The target was the 4Fe-4S dicluster domain-containing protein from Balneolaceae, and the binder was a nanobody.

Target sequence: MALLITDDCINCGYCLVECPNQAIYEPDMEWSLAEGTRLKGRVMVGEGREINAKKFHPPLSKQYHFIVPEKCSECKGAYDMPQCAEVCPNPESLRTGRHSEKIIGLLLKQFHMNPDVNE

Starting binder sequence: QVQLQESGGGLVQAGGSLRLSCAASGSGYEVLVMGWYRQAPGKEREFVAGISIYGETLYADSVKGRFTISRDNDTVYLQMNSLKPEDTAVYYCAALAEDLDNPYKIYTYWGQGTQVTVSS

Predicted structure:
Amino acid sequence: MALLITDDCINCGYCLVECPNQAIYEPDMEWSLAEGTRLKGRVMVGEGREINAKKFHPPLSKQYHFIVPEKCSECKGAYDMPQCAEVCPNPESLRTGRHSEKIIGLLLKQFHMNPDVNE
Amino acid sequence: QVQLQESGGGLVQAGGSLRLSCAASGSGYEVLVMGWYRQAPGKEREFVAGISIYGETLYADSVKGRFTISRDNDTVYLQMNSLKPEDTAVYYCAALAEDLDNPYKIYTYWGQGTQVTVSS
């Protein structure tokens, strides 16, 4: 799971230096797995995908700072809390990895079955 | 808190179309699911359609193929085509939203409703 930056981001850049894996990029920047990590060679990143660690990939956003999900650990093991969230002046611009597509799909099913059971 | 503002209801002849809108506003929350319920006089409120932040949708069988739900940020739309008299109801926008200060606490919010009347 990974944190995500939303379009509520104001592009202040405070989060860039706080990420232990350099998972956060400025708008329109290419990214690689190797930047800010010890990853080398071909790396399995899920769903049968392999990526060369040094290969650069297109930006995930041209308008906002973005988090590369494959590089985001939510700071597990390094810090008690995601460091980018502690410095973000607009916390609504960040979503937690607890909001995975599977978990959100379960919420949609709950909305269908019983929308008022949420306390 | 999240506040939901509905629009687009009205009177239409059978076979016609309407487009409902619902805008969510507020701070300190993330809206994860939005959708529509409806209530006809003397009946229980029933599910119509829902959509997630990832664009996954669900529809009630009674509206499938006629209604289309869509979402743009925190605004949800319901395009209602081939309307029938049995679609007459108050349509309520609803949302599931997470409190950003209390992760895992998800609350349900309801709009005030908009009347849709389909004449024969």
């Amino acid at each position: 799971m990974a944190l995500l930056i939303t379009d509520d981001c104001i592009n202040c850049g405070y989060c860039l230096v706080e990420c232990p894996n350099q998972a956060i990029y400025e708008p329109d920047m290419e990214w690689s797995l190797a930047e800010g990590t010890r990853l080398k060679g071909r790396v399995m990143v899920g769903e049968g995908r392999e990526i060369n660690a040094k290969k650069f990939h297109p930006p995930l956003s041209k308008q906002y700072h973005f988090i590369v999900p494959e590089k985001c650990s939510e700071c597990k093991g390094a810090y008690d809390m995601p460091q980018c969230a502690e410095v973000c002046p607009n916390p609504e611009s960040l979503r937690t990895g607890r909001h995975s597509e599977k978990i959100i799909g379960l919420l949609l099913k709950q909305f269908h079955m019983n929308p008022d059971v949420n306390e | 808190q999240v506040q939901l503002q509905e629009s687009g209801g009205g009177l239409v002849q059978a076979g016609g179309s309407l487009r409902l809108s619902c805008a969510a506003s507020g701070s300190g929350y993330e809206v994860l699911v939005m959708g529509w319920y409806r209530q006809a006089p003397g009946k229980e409120r029933e599910f119509v359609a829902g959509i997630s932040i990832y664009g996954e949708t669900l529809y009630a069988d009674s509206v499938k193929g006629r209604f289309t739900i869509s979402r743009d940020n925190d605004t949800v739309y319901l395009q209602m085509n081939s309307l029938k008299p049995e679609d007459t109801a108050v349509y309520y926008c609803a949302a599931l939203a997470e409190d950003l200060d209390n992760p895992y606490k998800i609350y349900t919010y309801w709009g005030q409703g908009t009347q849709v009347t389909v004449s024969s």

All structures and binding outcomes described here were computed by a structure prediction model; none was measured.

The first mutant carried the substitution p.Tyr107Asn in CDR3. It ranked level with the starting design, which therefore remained the incumbent. Asparagine replaced a large aromatic side chain with a small polar amide, but neither version was placed on the target with confidence. The contacts therefore cannot explain the result, and it says little about what position 107 needs.

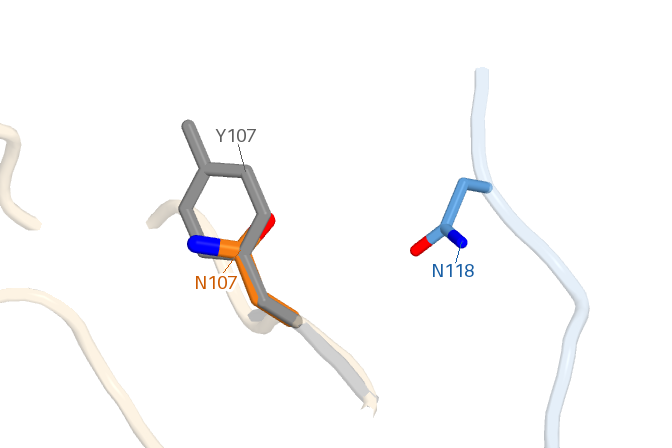
Close-up of p.Tyr107Asn with target residue Asn118, showing the old side chain in gray, the new one in orange and the target in blue. Only one of the repeated predictions is pictured each time, with dashes for its possible hydrogen bonds; only those that persist from model to model count as bonds in the text.

In CDR2, the next mutant carried p.Tyr54Asp. It ranked far better than the incumbent and replaced it. The starting design had no reliable placement, whereas the mutant had one, with binder Asp54 against target Ile104. An acidic side chain is not an obvious partner for isoleucine, so this contact alone does not account for the gain. Asp54 is smaller than tyrosine and charged, and either property may have mattered.

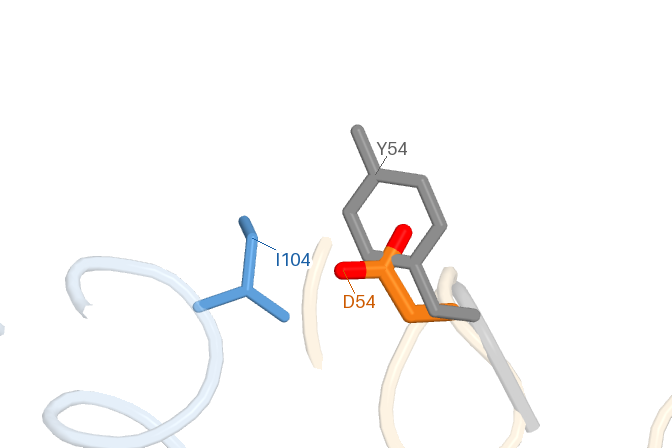
Close-up of p.Tyr54Asp beside target residue Ile104.

The substitution p.Val33Leu was then made in CDR1. This mutant ranked far worse, and the incumbent was kept. Val33 had rested against target Leu107, Leu108 and Phe111, a wholly hydrophobic group. Leucine is hydrophobic too, yet the confident placement was lost. Since polarity hardly changed, the likelier problem is the size or shape of the longer side chain.

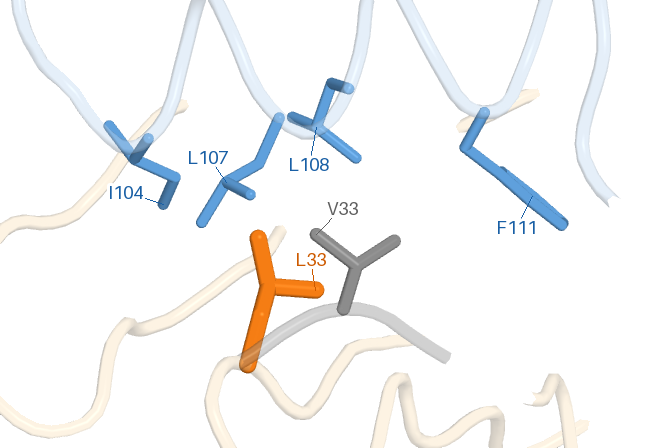
Close-up of p.Val33Leu with target residues Ile104, Leu107, Leu108 and Phe111.

Position 54 was revisited with p.Asp54Trp. The mutant ranked far worse, leaving the incumbent unchanged. The acid's contact with target Ile104 gave way to no dependable binding arrangement at all. Tryptophan could in principle cover more of a hydrophobic surface, but here its bulk, its lack of charge, or both probably did not suit the site.

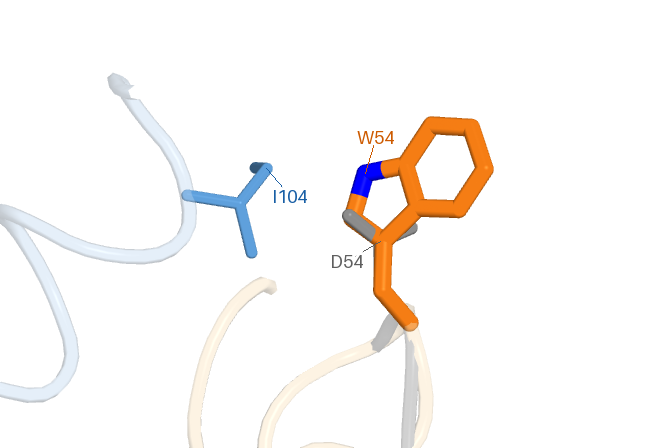
Close-up of p.Asp54Trp beside target residue Ile104.

A double mutant combined p.Asp54Tyr in CDR2 with p.Tyr104Gly in CDR3. It ranked far worse than the incumbent, which was retained. Tyr54 gained contacts with target Ser100, Glu101 and Ile104, and its side chain hydrogen-bonded to the backbone of His99. Gly104 had no lasting contact, where Tyr104 had only grazed target Asp80. The whole binder also shifted, losing the Arg45 backbone hydrogen bond to target Arg38 and the salt bridges from Glu46 to target Lys40 and from Lys64 to target Glu50. Those losses plausibly outweighed the new contacts. Tyrosine at 54 had already ranked far below aspartate when compared alone, but the share due to p.Tyr104Gly cannot be separated.

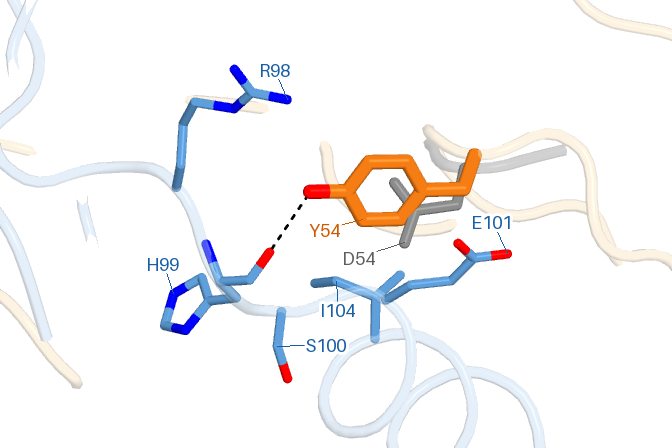
Close-up of p.Asp54Tyr with target residues Arg98, His99, Ser100, Glu101 and Ile104.

The mutant p.Ile106Tyr changed the middle of CDR3. It ranked better than the incumbent and took its place. Both side chains lay against target Gly77 and Leu107, and the residue's backbone hydrogen bond to target Asn118 was preserved. Nearby, binder Leu96 exchanged a contact with target Phe111 for one with Gly77. The listed contacts at 106 barely changed, so the benefit may have come from the broader aromatic surface of tyrosine.

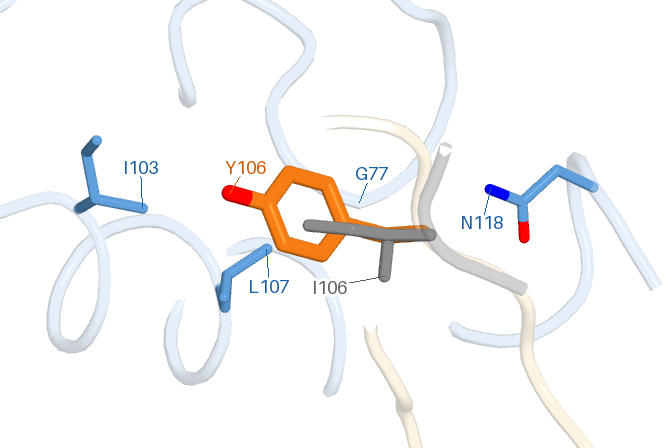
Close-up of p.Ile106Tyr with target residues Gly77, Ile103, Leu107 and Asn118.

Another substitution at position 54 was p.Asp54Leu. The result ranked far worse, and the incumbent stood. Aspartate had touched target Ile104; with leucine, the model no longer settled on a trustworthy placement. Leucine is a natural hydrophobic match for isoleucine and is much smaller than tryptophan, so bulk alone is a less complete explanation. Loss of the negative charge is a reasonable suspect.

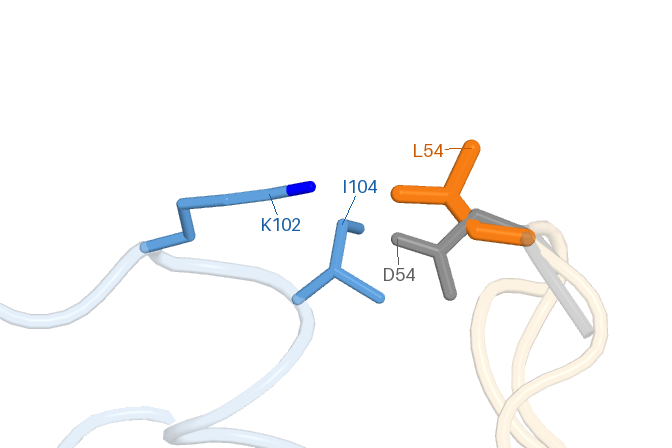
Close-up of p.Asp54Leu with target residues Lys102 and Ile104.

Two CDR2 substitutions, p.Ser52Leu and p.Glu56Trp, were made together. The mutant ranked worse, so the incumbent was not replaced. Leu52 made firm contact with target Ile104 and Leu108, which Ser52 had only brushed. Trp56, however, kept no steady contact, whereas Glu56 had lain against Leu108, and binder Leu32 lost its contact with Ile104. The added hydrophobic contact at 52 may not have repaid these losses, but the pair does not reveal which substitution was responsible.

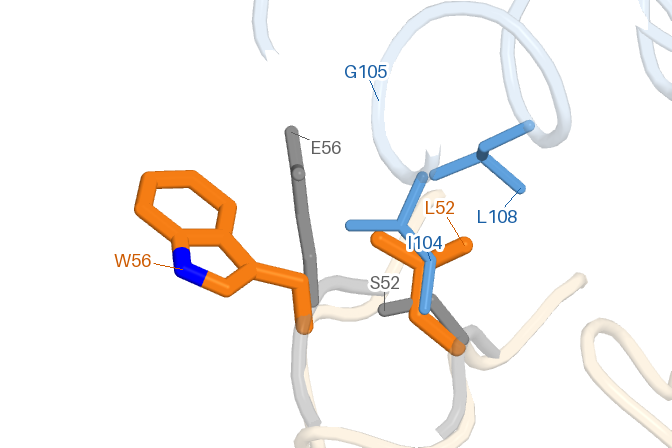
Close-up of p.Ser52Leu and p.Glu56Trp with target residues Ile104, Gly105 and Leu108.

At position 58, near the end of CDR2, the substitution was p.Leu58Trp. It is expected to hurt badly: the mutant ranked far worse, and the incumbent was retained. Leu58 had contacted target Leu108 and His112, while Trp58 held only Leu108. Binder Leu96 also lost target Gly77. A larger hydrophobic side chain thus brought fewer contacts, perhaps because tryptophan was too bulky for the space leucine had filled.

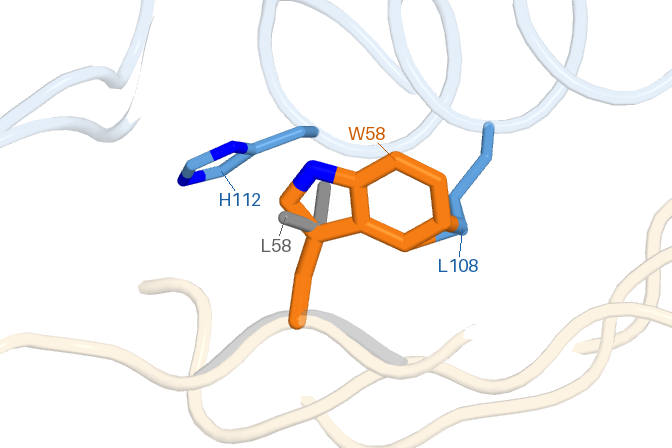
Close-up of p.Leu58Trp with target residues Leu108 and His112.

The mutant p.Gly50Pro altered the start of CDR2. It ranked worse than the incumbent, which was carried forward again. Pro50 gained solid contact with target Leu108 and Phe111, where Gly50 had made only marginal contact, and binder Ser52 gained Leu108. Against this, Leu32 and Ile53 both lost target Ile104, and Glu46 lost its salt bridge with target Lys40. The local gain probably cost too much elsewhere, as proline is both larger and more rigid than glycine.

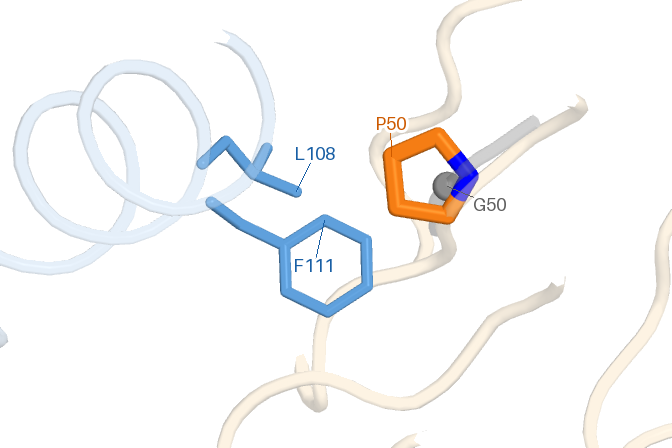
Close-up of p.Gly50Pro with target residues Leu108 and Phe111.

In CDR3, p.Tyr104Arg exchanged an aromatic residue for a positively charged one. The mutant ranked far worse and was not adopted. Tyr104 had rested against target Ile103; Arg104 instead met target Tyr79, in a different overall placement of the binder. A charged arginine is a poorer partner for isoleucine than tyrosine is, which may have helped to destabilize the original arrangement.

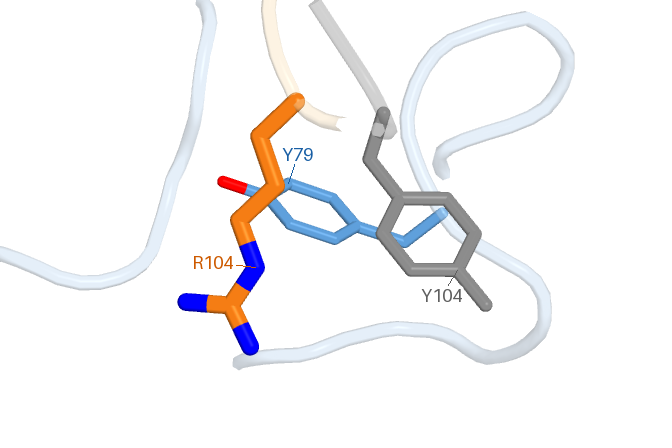
Close-up of p.Tyr104Arg beside target residue Tyr79.

Position 54 was next tested with p.Asp54Phe. This mutant ranked far worse, and the incumbent was unchanged. The contact between Asp54 and target Ile104 was replaced by no reliable placement. Phenylalanine is hydrophobic, aromatic and uncharged, so the result is consistent with a site that does not favor replacing the acid with a greasy side chain.

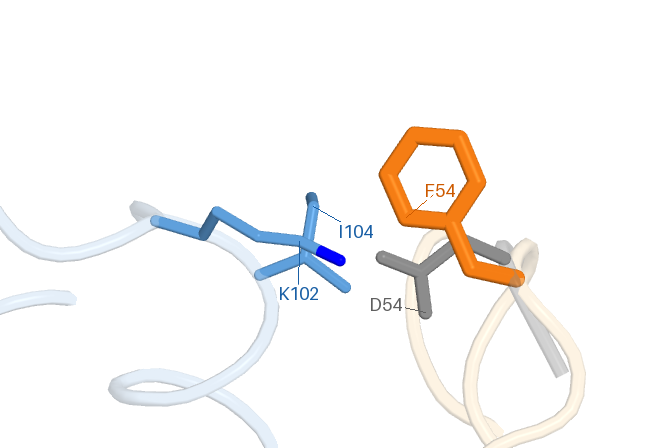
Close-up of p.Asp54Phe with target residues Lys102 and Ile104.

The substitution p.Gly35Lys placed a long, positively charged side chain in CDR1. It ranked far worse, and the incumbent was kept. Gly35 had only a slight contact with target Phe111, and lysine left the complex without a confident arrangement. The likeliest reason is that a position occupied by glycine beside an aromatic residue had little room for a long charged chain.

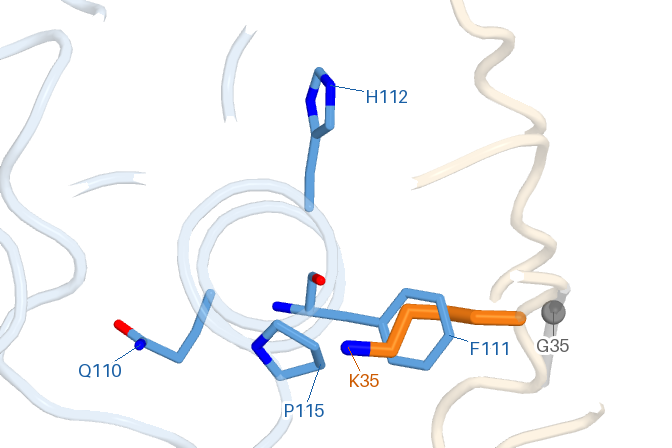
Close-up of p.Gly35Lys with target residues Gln110, Phe111, His112 and Pro115.

A second CDR1 mutant, p.Val33Ile, added a single carbon to valine. Even so, it ranked far worse than the incumbent, which remained in place. Ile33 touched the same target residues as Val33: Leu107, Leu108 and Phe111. The contacts therefore do not explain the size of the drop. A tight fit around valine would be consistent with it, though this remains an inference.

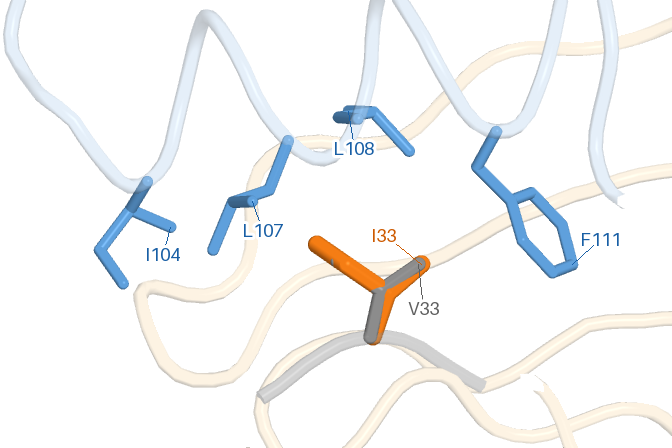
Close-up of p.Val33Ile with target residues Ile104, Leu107, Leu108 and Phe111.

The next double mutant joined p.Leu32Tyr in CDR1 with p.Ser52Thr in CDR2. It ranked better and became the incumbent. Tyr32 kept the contacts of Leu32 with target Ile104 and Leu107. Thr52 lay firmly against target Ile104 and Leu108, which serine had only skimmed, while neighboring Ile53 lost Ile104. Threonine's extra methyl group may have helped, but the two substitutions were never separated, so neither can be credited alone.

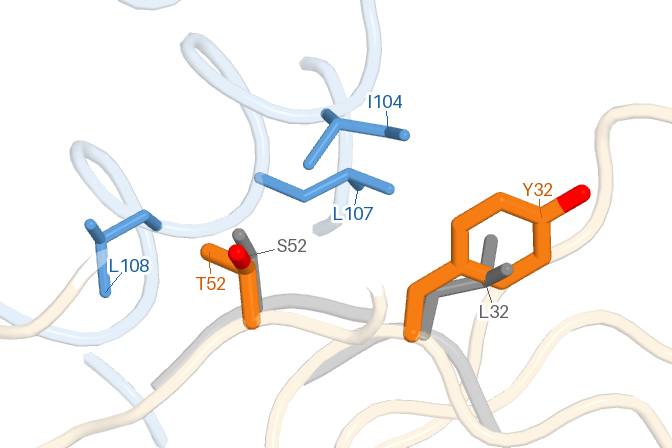
Close-up of p.Leu32Tyr and p.Ser52Thr with target residues Ile104, Leu107 and Leu108.

Two CDR3 substitutions, p.Ala94Val and p.Tyr106Trp, were then combined. The mutant ranked far worse, so the incumbent stayed. Ala94 had contacted target Phe111. Tyr106 had covered target Gly77, Ile103 and Leu107, with its backbone hydrogen-bonded to Asn118. No confident placement survived the change. Both new side chains are larger, so crowding is plausible, but the blame cannot be divided between them.

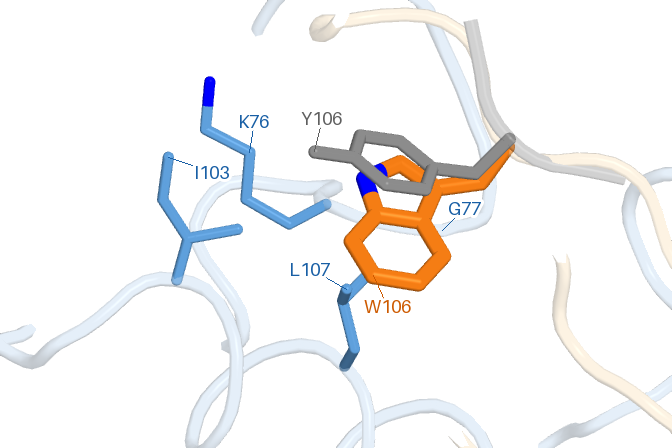
Close-up of p.Tyr106Trp with target residues Lys76, Gly77, Ile103 and Leu107.

Position 58 was changed again, this time by p.Leu58Ser. The substitution is expected to hurt: the mutant ranked worse, and the incumbent was retained. Ser58 still touched target Leu108 but no longer reached His112. Serine is smaller and more polar than leucine, so reduced hydrophobic coverage is a likely cause.

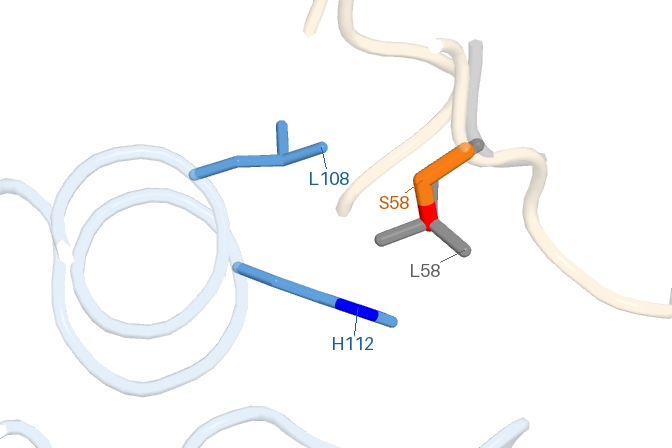
Close-up of p.Leu58Ser with target residues Leu108 and His112.

The same residue was also replaced in p.Leu58Gln. This mutant ranked about even with the incumbent, which was not displaced. Gln58 kept target Leu108 and lost His112, but its side chain hydrogen-bonded to the backbone of target Met44. Binder Asp61 also gained contact with target Gly41 and a side-chain hydrogen bond to the backbone of Arg42. These polar gains may have offset the lost contact with His112.

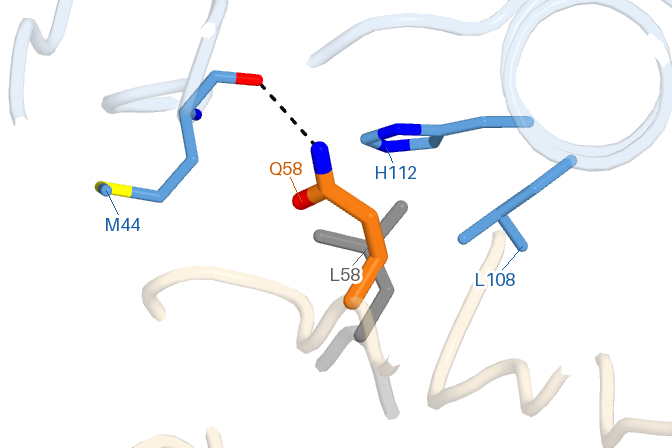
Close-up of p.Leu58Gln with target residues Met44, Leu108 and His112.

The substitution p.Asp54Phe was repeated, now in the incumbent carrying Tyr32, Thr52 and Tyr106. It again ranked far worse, and the incumbent was kept. Asp54 had made only a passing contact with target Ile104, whereas Phe54 reached Leu4, Thr6, Glu101 and Ile104. The binder shifted as it did so. Glu30 gained a salt bridge with target Arg95 and a contact with Thr96, but the Arg45 backbone hydrogen bond to target Arg38 and the salt bridges Glu46–Lys40 and Lys64–Glu50 disappeared. More hydrophobic contact at 54 thus came with the loss of a polar network, a plausible reason for the decline.

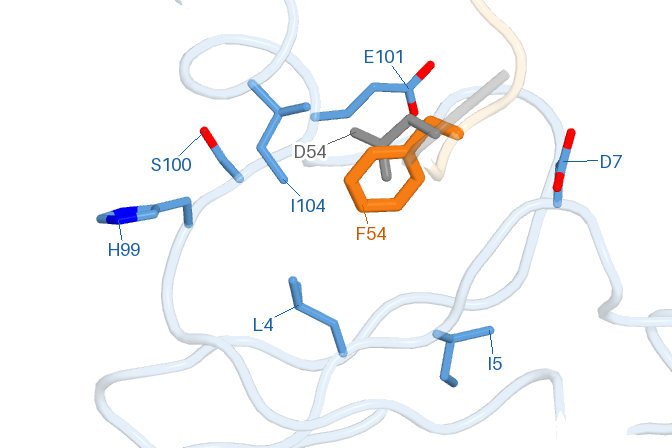
Close-up of p.Asp54Phe with target residues Leu4, Ile5, Asp7, His99, Ser100, Glu101 and Ile104.

The best design overall was the incumbent carrying p.Leu32Tyr, p.Ser52Thr, p.Tyr54Asp and p.Ile106Tyr. It ranked far better than the starting design, and its predicted interface was confident.

Final binder sequence: QVQLQESGGGLVQAGGSLRLSCAASGSGYEVYVMGWYRQAPGKEREFVAGITIDGETLYADSVKGRFTISRDNDTVYLQMNSLKPEDTAVYYCAALAEDLDNPYKYYTYWGQGTQVTVSS

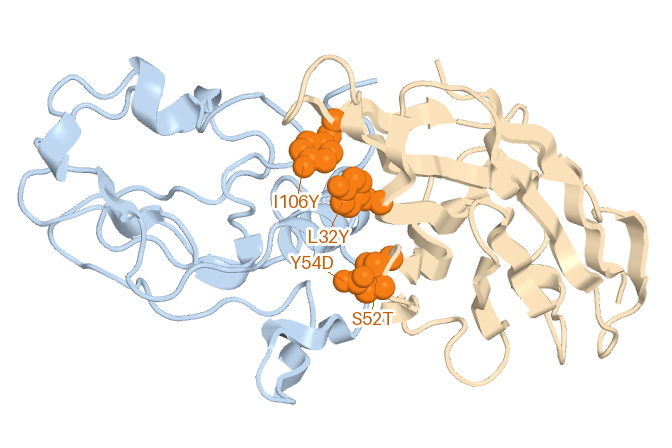
The whole final complex, with the target in pale blue, the binder in pale orange and the side chains that differ from the start as orange spheres.

The predictions favor a binder that covers the target's hydrophobic helical surface, formed by Ile103, Ile104, Leu107, Leu108 and Phe111, with closely fitted side chains. Val33 sits at its center, and both larger aliphatic replacements ranked far worse. Tyr32 and Thr52 also cover this surface and are favored as a pair. Tyrosine is preferred to isoleucine at 106; tryptophan there failed only alongside p.Ala94Val, so its own effect is uncertain. At 58, leucine and glutamine ranked about equally, while serine ranked worse and tryptophan far worse. That position seems to accept either a medium hydrophobic side chain or one that can make compensating polar contacts.

Around this core, the target offers charged partners: binder Glu46 pairs with Lys40, Asp61 with Arg42, Lys64 with Glu50 and Lys105 with Asp80. These binder residues were never substituted, so their individual importance is untested, but keeping them is prudent. At the other edge, Thr108 and Trp110 contact the target's Pro115 region.

Aspartate is the clear preference at 54, even though it makes little direct contact in the final model. Tyrosine, tryptophan, leucine and phenylalanine all ranked far below it, although one tyrosine comparison also included p.Tyr104Gly. The predictions also advise against proline at 50, lysine at 35 and arginine at 104. More broadly, a substitution that adds contacts locally is not expected to help if it shifts the binder or breaks its charged pairings elsewhere.